Tuning a nanobody against a nematode glutaredoxin

The starting design is a nanobody (VHH) of 113 residues that settles into no reliable position on its target, mitochondrial glutaredoxin-related protein 5 from Bursaphelenchus xylophilus. All structures and binding effects described here are inferred by computation, not observed.

Target sequence: MLRQLFSIAVSQGRRFATTPQLLGNLSPQLKSKIQGLVDQGDVVLFMKGSPEQPMCGFSKTAKMILEFHQIPFKSVDVLVDEDVRNGIKEYSDWPTIPQLYVKGQFVGGSDILLQMHKDGELTEMFQSHGIKSKFSDQDK

Starting nanobody: QVQLVESGGGLVQPGRSLRLSCAASGYKLHLHVTAWYRQAPGKQRELVASIYPGGITKYADSVKGRFTISRDNGKNTVYLQMNSLKPEDTAVYYCNVNTGGYWGQGTQVTVSS

Predicted complex (target, then binder):
């Protein structure tokens, strides 16, 4: 019964989420932990430090961009858990911190966020996920 | 609404090349992670290549050095250049846009002598 429900959970919409080549050496337990962290909210930022005390300039830049746009987010401080710090890089196949996840999907790091912010495209990106920001001009 | 249309598949001999296209409407592809997946008969669908906002690309080990993903933002189209094709590359290739639901109908690639 429980195995059937778990197998059904990897159906149409979740097959690509369970079949992405996470080619790193993630244990099933660590993969499940990281997936839970990624899914804890609509917007999740893996960063060095906390939003109150960012511990590197790239993490600070990412959090400041999200705050400027008034995007609610959850954060994960990778400095408190080395397995998560290394595992999230394997999970996304992205070698650096910070990492932004939106609706469970990896979007990028601070350089991608900054580029989209400078190009004026970040509001539209969040709107495409159904996420309202400060600069949304769509009818509410 | 998002529509993705794949094209460019076909029957080719081993060692030849094909270029797949994924044209999108309703979505600006450069704002999202776009990927090519493939599914061979009797196998699970697998990720082949991804292109991120800002242009960073990633590849499955089985295609590194042979396949190149690219994007033309003006045409809102993502491409997969497939060189040095092998019989093992035979599959239906699917375009997918990040956010968990937008797939094309797929385009068949068959590599056979």
């Amino acid at each position: 019964m429980l195995r059937q429900l778990f197998s059904i959970a990897v159906s149409q919409g979740r097959r690509f989420a369970t079949t992405p080549q996470l080619l790193g050496n993630l244990s099933p337990q660590l993969k499940s932990k990281i997936q839970g962290l990624v899914d804890q909210g609509d917007v999740v930022l893996f960063m060095k430090g906390s939003p109150e005390q960012p511990m590197c300039g790239f993490s600070k830049t990412a959090k400041m961009i999200l705050e400027f746009h008034q995007i609610p987010f959850k954060s994960v401080d990778v400095l408190v858990d080395e397995d998560v710090r290394n595992g999230i890089k394997e999970y996304s196949d992205w070698p650096t911190i910070p990492q932004l996840y939106v609706k469970g999907q990896f979007v990028g790091g601070s350089d991608i966020l900054l580029q989209m912010h400078k190009d004026g495209e970040l509001t539209e990106m969040f709107q495409s996920h159904g996420i309202k920001s400060k600069f949304s001009d769509q009818d509410k | 609404q998002v529509q993705l249309v794949e094209s460019g598949g076909g029957l080719v001999q081993p060692g030849r090349s094909l270029r797949l296209s994924c044209a999108a409407s309703g979505y600006k592809l450069h704002l999202h992670v776009t990927a090519w997946y493939r599914q061979a008969p009797g196998k699970q669908r697998e990720l082949v290549a991804s292109i991120y906002p800002g242009g960073i690309t990633k590849y499955a080990d089985s295609v590194k050095g042979r396949f190149t993903i690219s994007r033309d933002n003006g045409k809102n189209t993502v491409y997969l250049q497939m060189n040095s094709l092998k019989p093992e590359d035979t599959a239906v290739y699917y375009c997918n846009v990040n956010t968990g639901g937008y797939w094309g109908q797929g385009t068949q690639v068959t590599v056979s002598s």

Residues are numbered sequentially along each chain, not by an antibody scheme. Each trial mutates the reference, meaning the best design so far, and is compared with it. The CDRs are the nanobody's variable loops.

Q: Trial 1 makes K58→E in the nanobody's CDR2, where no contacts can yet be assigned. What does reversing the charge do?

A: The variant underperforms in silico and is dropped. It too lacks a reliable pose, so contacts cannot explain the result.

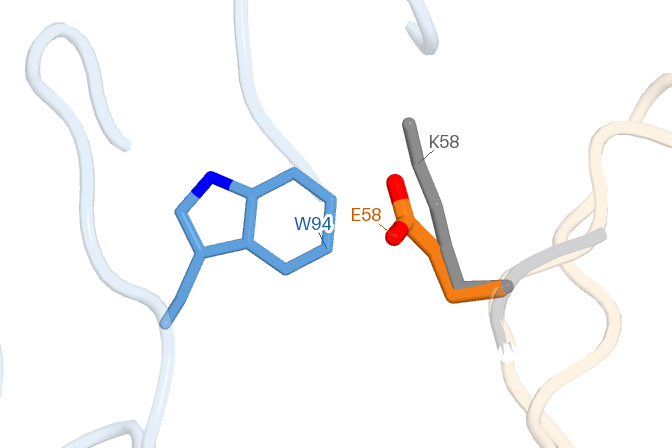
K58→E near target W94, with the old binder laid onto the new pose; close-ups show old side chains gray, new ones orange and target residues blue. These views use one predicted model apiece and draw its polar contacts as dashes; the text follows the consensus of the predictions, so the two can differ.

Q: Trial 2 makes T99→I in CDR3, again with no known contacts. How does a greasier side chain fare?

A: The score is essentially level and the placement remains uncertain. The starting design stays the reference.

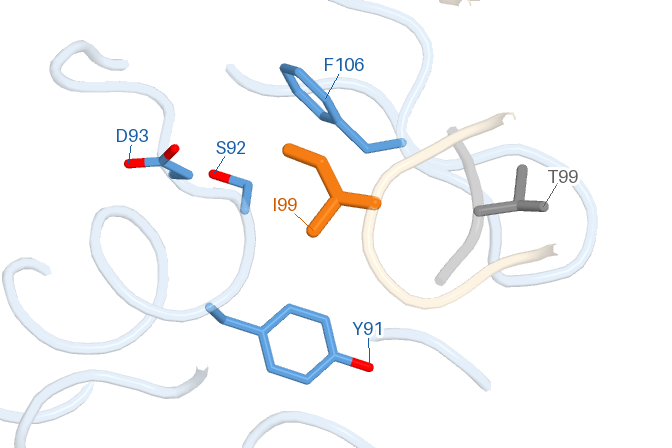
T99→I with target Y91, S92, D93 and F106, the old binder laid onto the new pose.

Q: Trial 3 combines H30→R/I56→V, in CDR1 and CDR2. Neither old residue has an identifiable partner. What happens?

A: This design outperforms the start in silico and becomes the reference. A credible pose appears, with R30 forming salt bridges to the target's helical E121 and E124, and V56 resting against target W94 and I112. Arginine plausibly suits that acidic patch better than a mostly neutral histidine, but the mutations arrive together, so neither can be credited alone.

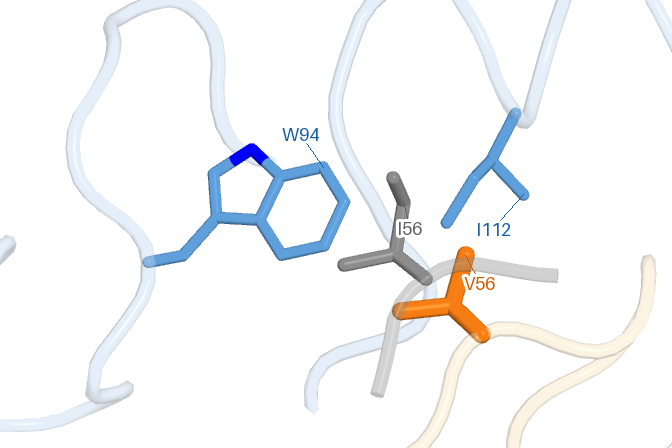
I56→V with target W94 and I112.

Q: Trial 4 makes H32→N in CDR1. The histidine hydrogen-bonds to target S128 and leans on target H129. Can an amide stand in?

A: The variant is inferior by the score and is set aside. Its pose is no longer dependable. Asparagine can hydrogen-bond, but it may lack the reach and flat ring that fit this helix.

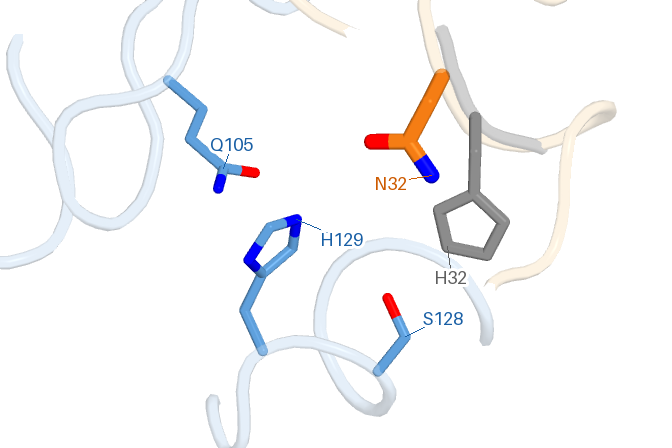
H32→N with target Q105, S128 and H129.

Q: Trial 5 makes P53→K in CDR2, where the proline sits against target M116. What is the effect?

A: The modelled interface deteriorates, and the reference stands. No clear pose survives. A flexible, charged lysine is probably a poor replacement for a compact ring that stiffens the loop and meets a nonpolar methionine.

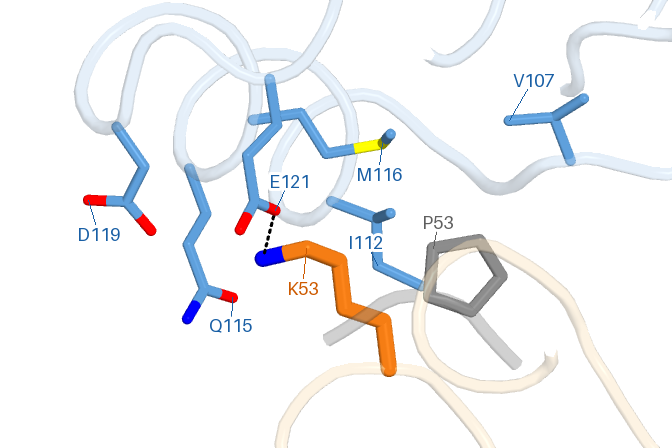
P53→K with target V107, I112, Q115, M116, D119 and E121.

Q: Trial 6 applies K58→E to the current reference, whose lysine lies against target W94. How does it fare in this setting?

A: It underperforms in silico and is discarded. The placement becomes uncertain. Tryptophan's ring generally favors a long, positive neighbor, and a glutamate might also be repelled by nearby target D93.

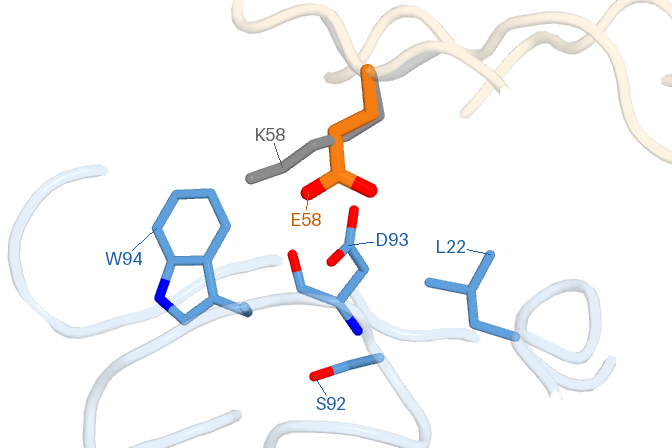
K58→E with target L22, S92, D93 and W94, the variant laid onto the earlier pose.

Q: Trial 7 makes G54→I in CDR2. The glycine only grazes target Q115. What does adding a side chain do?

A: By the score the variant is inferior, so glycine stays. No trustworthy pose emerges. The loop may need glycine's backbone freedom, or there may be little room beside the target helix.

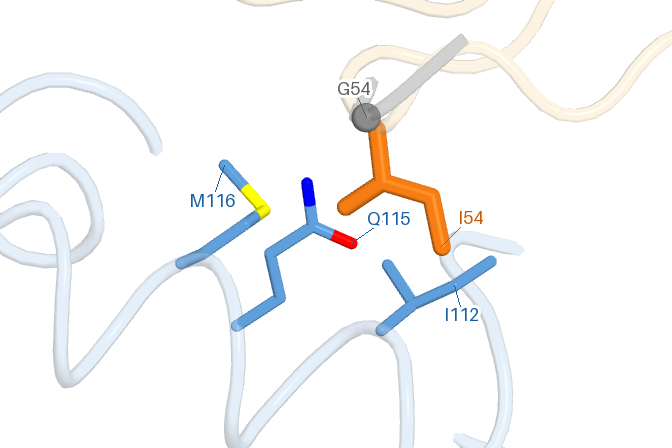
G54→I with target I112, Q115 and M116, the variant laid onto the earlier pose.

Q: Trial 8 makes L31→P in CDR1, where the leucine nestles against target E121 and E124. What follows?

A: The modelled interface deteriorates sharply, and the mutation is rejected. The nanobody loses its defined position. Proline likely cannot supply leucine's nonpolar reach, and it may also distort the loop carrying R30 and H32.

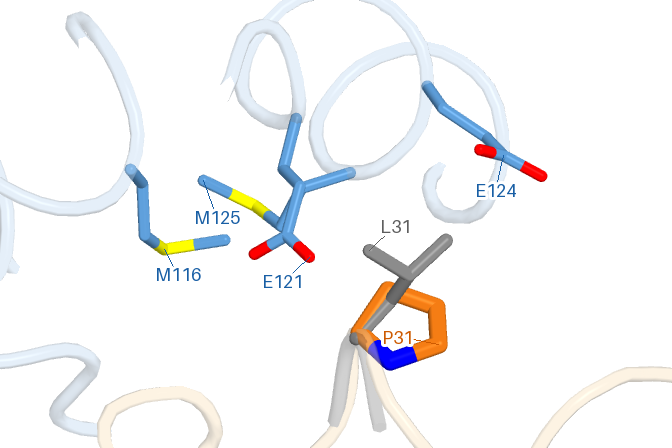
L31→P with target M116, E121, E124 and M125, the variant laid onto the earlier pose.

Q: Trial 9 pairs L31→N/T99→N. L31 lies against those same glutamates, while T99 has no lasting target contact. How does the pair do?

A: It underperforms by a wide margin in silico and is not kept. Again the pose is unresolved. Losing leucine's nonpolar bulk would fit trial 8, although a contribution from T99→N cannot be excluded.

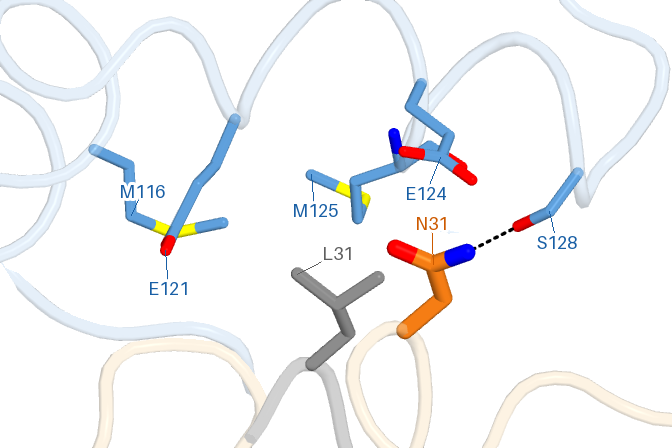
L31→N with target M116, E121, E124, M125 and S128.

Q: Trial 10 makes H32→D, replacing the ring that meets target S128 and H129. What does an acid do here?

A: The result is inferior by the score, leaving the reference unchanged. No convincing pose forms. Like asparagine, aspartate is short and ringless, which may matter more than its charge.

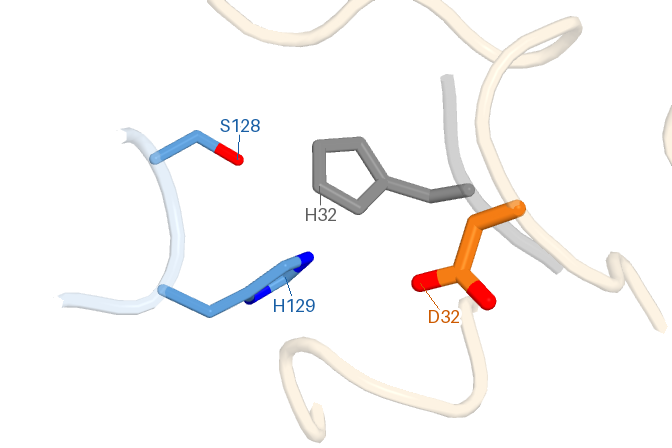
H32→D with target S128 and H129.

Q: Trial 11 makes V33→P in CDR1. The valine just brushes F106 on a target strand. What does proline do at this position?

A: The modelled interface improves, and this becomes the reference. The nanobody shifts, bringing P33 against target V107 and its own T99 against target F106. Proline may steady the loop while offering a nonpolar surface to the strand.

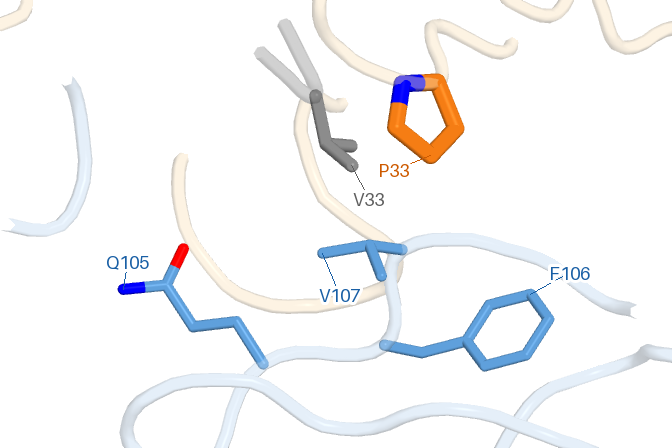
V33→P with target Q105, F106 and V107.

Q: Trial 12 combines R30→N/Y52→V. R30 pairs with target E121 and E124, and Y52 in CDR2 rests on target W94 and I112. How do smaller residues fare?

A: The variant is far inferior by the score and is dropped. It has no reliable pose. A positive charge and a broad aromatic surface disappear together, and either loss, or both, could be responsible.

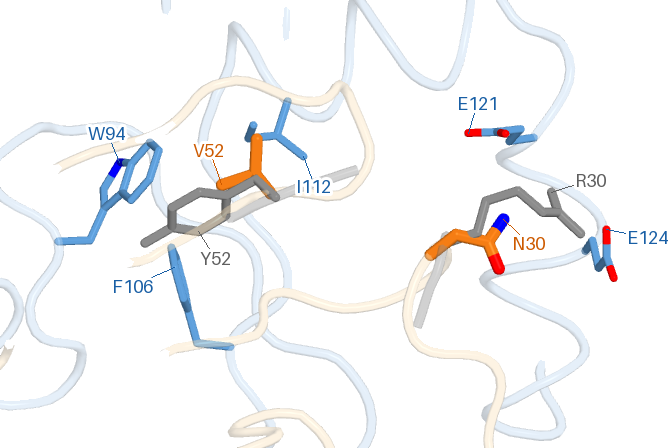
Y52→V and R30→N with target W94, F106, I112, E121 and E124, the variant laid onto the earlier pose.

Q: Trial 13 makes H32→Q, again at the histidine touching target S128 and H129. What does a longer amide do?

A: It underperforms in silico, so histidine remains. Q32 hydrogen-bonds to H129, but the S128 bond is gone, and in the shifted pose the nanobody's T99 leaves target F106. With asparagine, aspartate and glutamine all falling short, the ring's shape seems to matter as well as polarity.

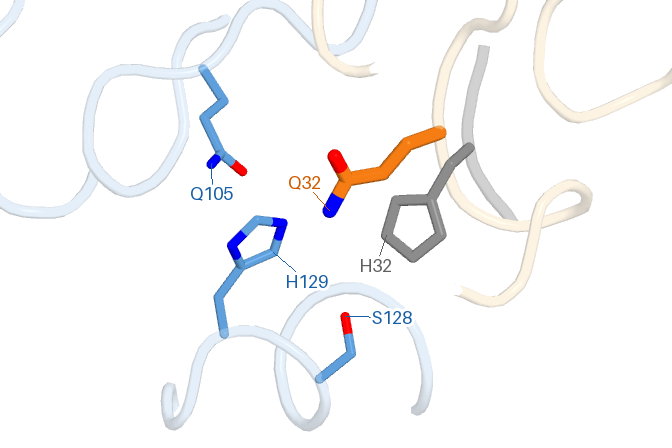
H32→Q with target Q105, S128 and H129.

Q: Trial 14 combines K58→R/G100→P. K58 lies on target W94, and G100 in CDR3 has no persistent partner. What is the result?

A: The modelled interface improves greatly, and both mutations enter the reference. R58 covers target W94 and P95, while P100 meets target Y91.

As the pose moves, the nanobody's Y27 gains a hydrogen bond to target H129. Its N98 trades a hydrogen bond to target Q105 for one to the F106 backbone, and its T99 exchanges packing on F106 for a backbone-to-backbone bond. Arginine's flat, positive tip may suit tryptophan, and proline may brace CDR3 along the strand, but their shares cannot be separated.

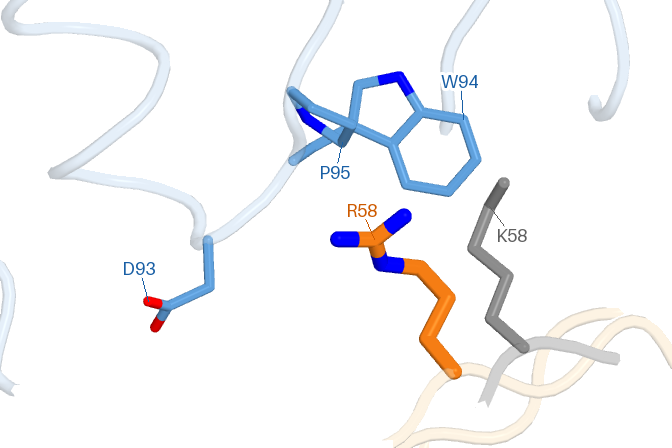
K58→R with target D93, W94 and P95.

Q: Trial 15 makes G54→Y, where the glycine still only skims target Q115. How does an aromatic ring fare?

A: The variant underperforms heavily in silico and is discarded. Yet Y54 lies against target I112, Q115 and M116 and hydrogen-bonds to D119 and E121. The nanobody also shifts, so that Y52 reaches target F106, V56 meets W94 and R58 bonds to the D93 backbone.

Meanwhile its Y27 loses hydrogen bonds to target Q105 and H129, and its L31 leaves target M125. Bulk at 54 may pry CDR1 away or strain CDR2, consistent with the isoleucine result. New contacts alone do not make a better design.

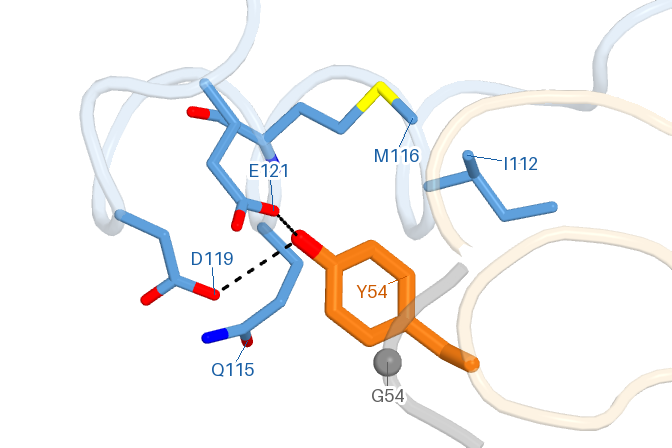
G54→Y with target I112, Q115, M116, D119 and E121.

Q: Trial 16 makes N98→K in CDR3. The asparagine rests on target Q105 and hydrogen-bonds to the F106 backbone. What does lysine do?

A: It is superior by the score and becomes the reference. K98 forms a salt bridge with target D93, hydrogen-bonds to the S92 backbone, and both lies against F106 and pairs with it backbone to backbone. Lysine's length probably lets it cross the aromatic ring and deliver its charge to the acidic loop.

The pose adjusts, with the nanobody's H32 and P33 gaining contact with target Q105, and Y52 with F106. Its Y27 and Y37 lose hydrogen bonds to target Q105 and D93 respectively, and its P53 leaves I112.

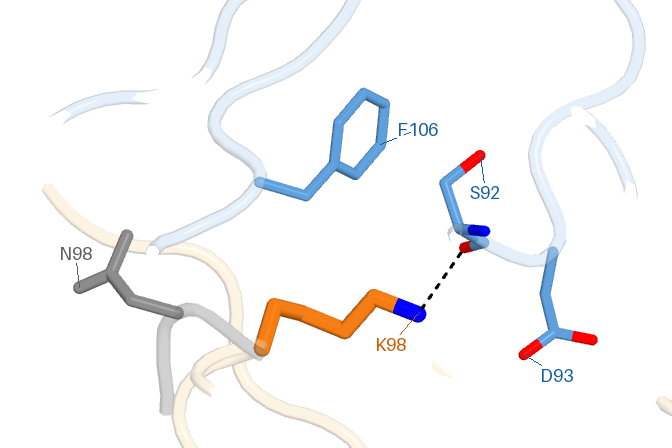
N98→K with target S92, D93 and F106, the old binder laid onto the new pose.

The best design overall carries H30→R/V33→P/I56→V/K58→R/N98→K/G100→P. It far outperforms the start in silico and has a confidently predicted interface.

Final nanobody: QVQLVESGGGLVQPGRSLRLSCAASGYKLRLHPTAWYRQAPGKQRELVASIYPGGVTRYADSVKGRFTISRDNGKNTVYLQMNSLKPEDTAVYYCNVKTPGYWGQGTQVTVSS

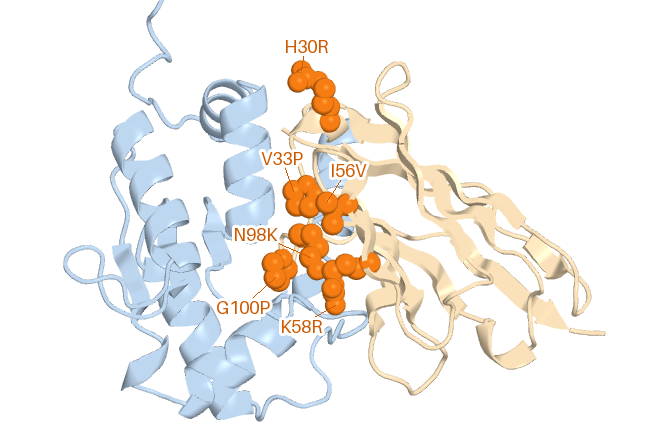
The final complex, with the target pale blue, the nanobody pale orange and side chains that differ from the start as orange spheres.

On the target helix bearing E121 and E124, the predictions favor positive partners, supplied by the nanobody's K28 and R30. They also favor nonpolar L31 reaching target M125, and histidine at 32 meeting target Q105, S128 and H129. Along the target's Q105–V107 strand, they favor compact P33 and backbone hydrogen bonds from the nanobody's V97 and K98.

Around target D93, W94 and P95, long positive side chains are preferred, as in K98 and R58, with framework L47 alongside D93. The nonpolar surface of target W94, F106, I112 and M116 is covered by the nanobody's aromatic Y52 and compact P53 and V56. Proline at 100 is favored only as part of a pair, and its Y91 contact is not among those of the final model.

In the nanobody, the predictions argue against an acid at 58, bulk at 54, lysine at 53, amides or aspartate at 32, giving up leucine at 31, and removing R30 and Y52 together.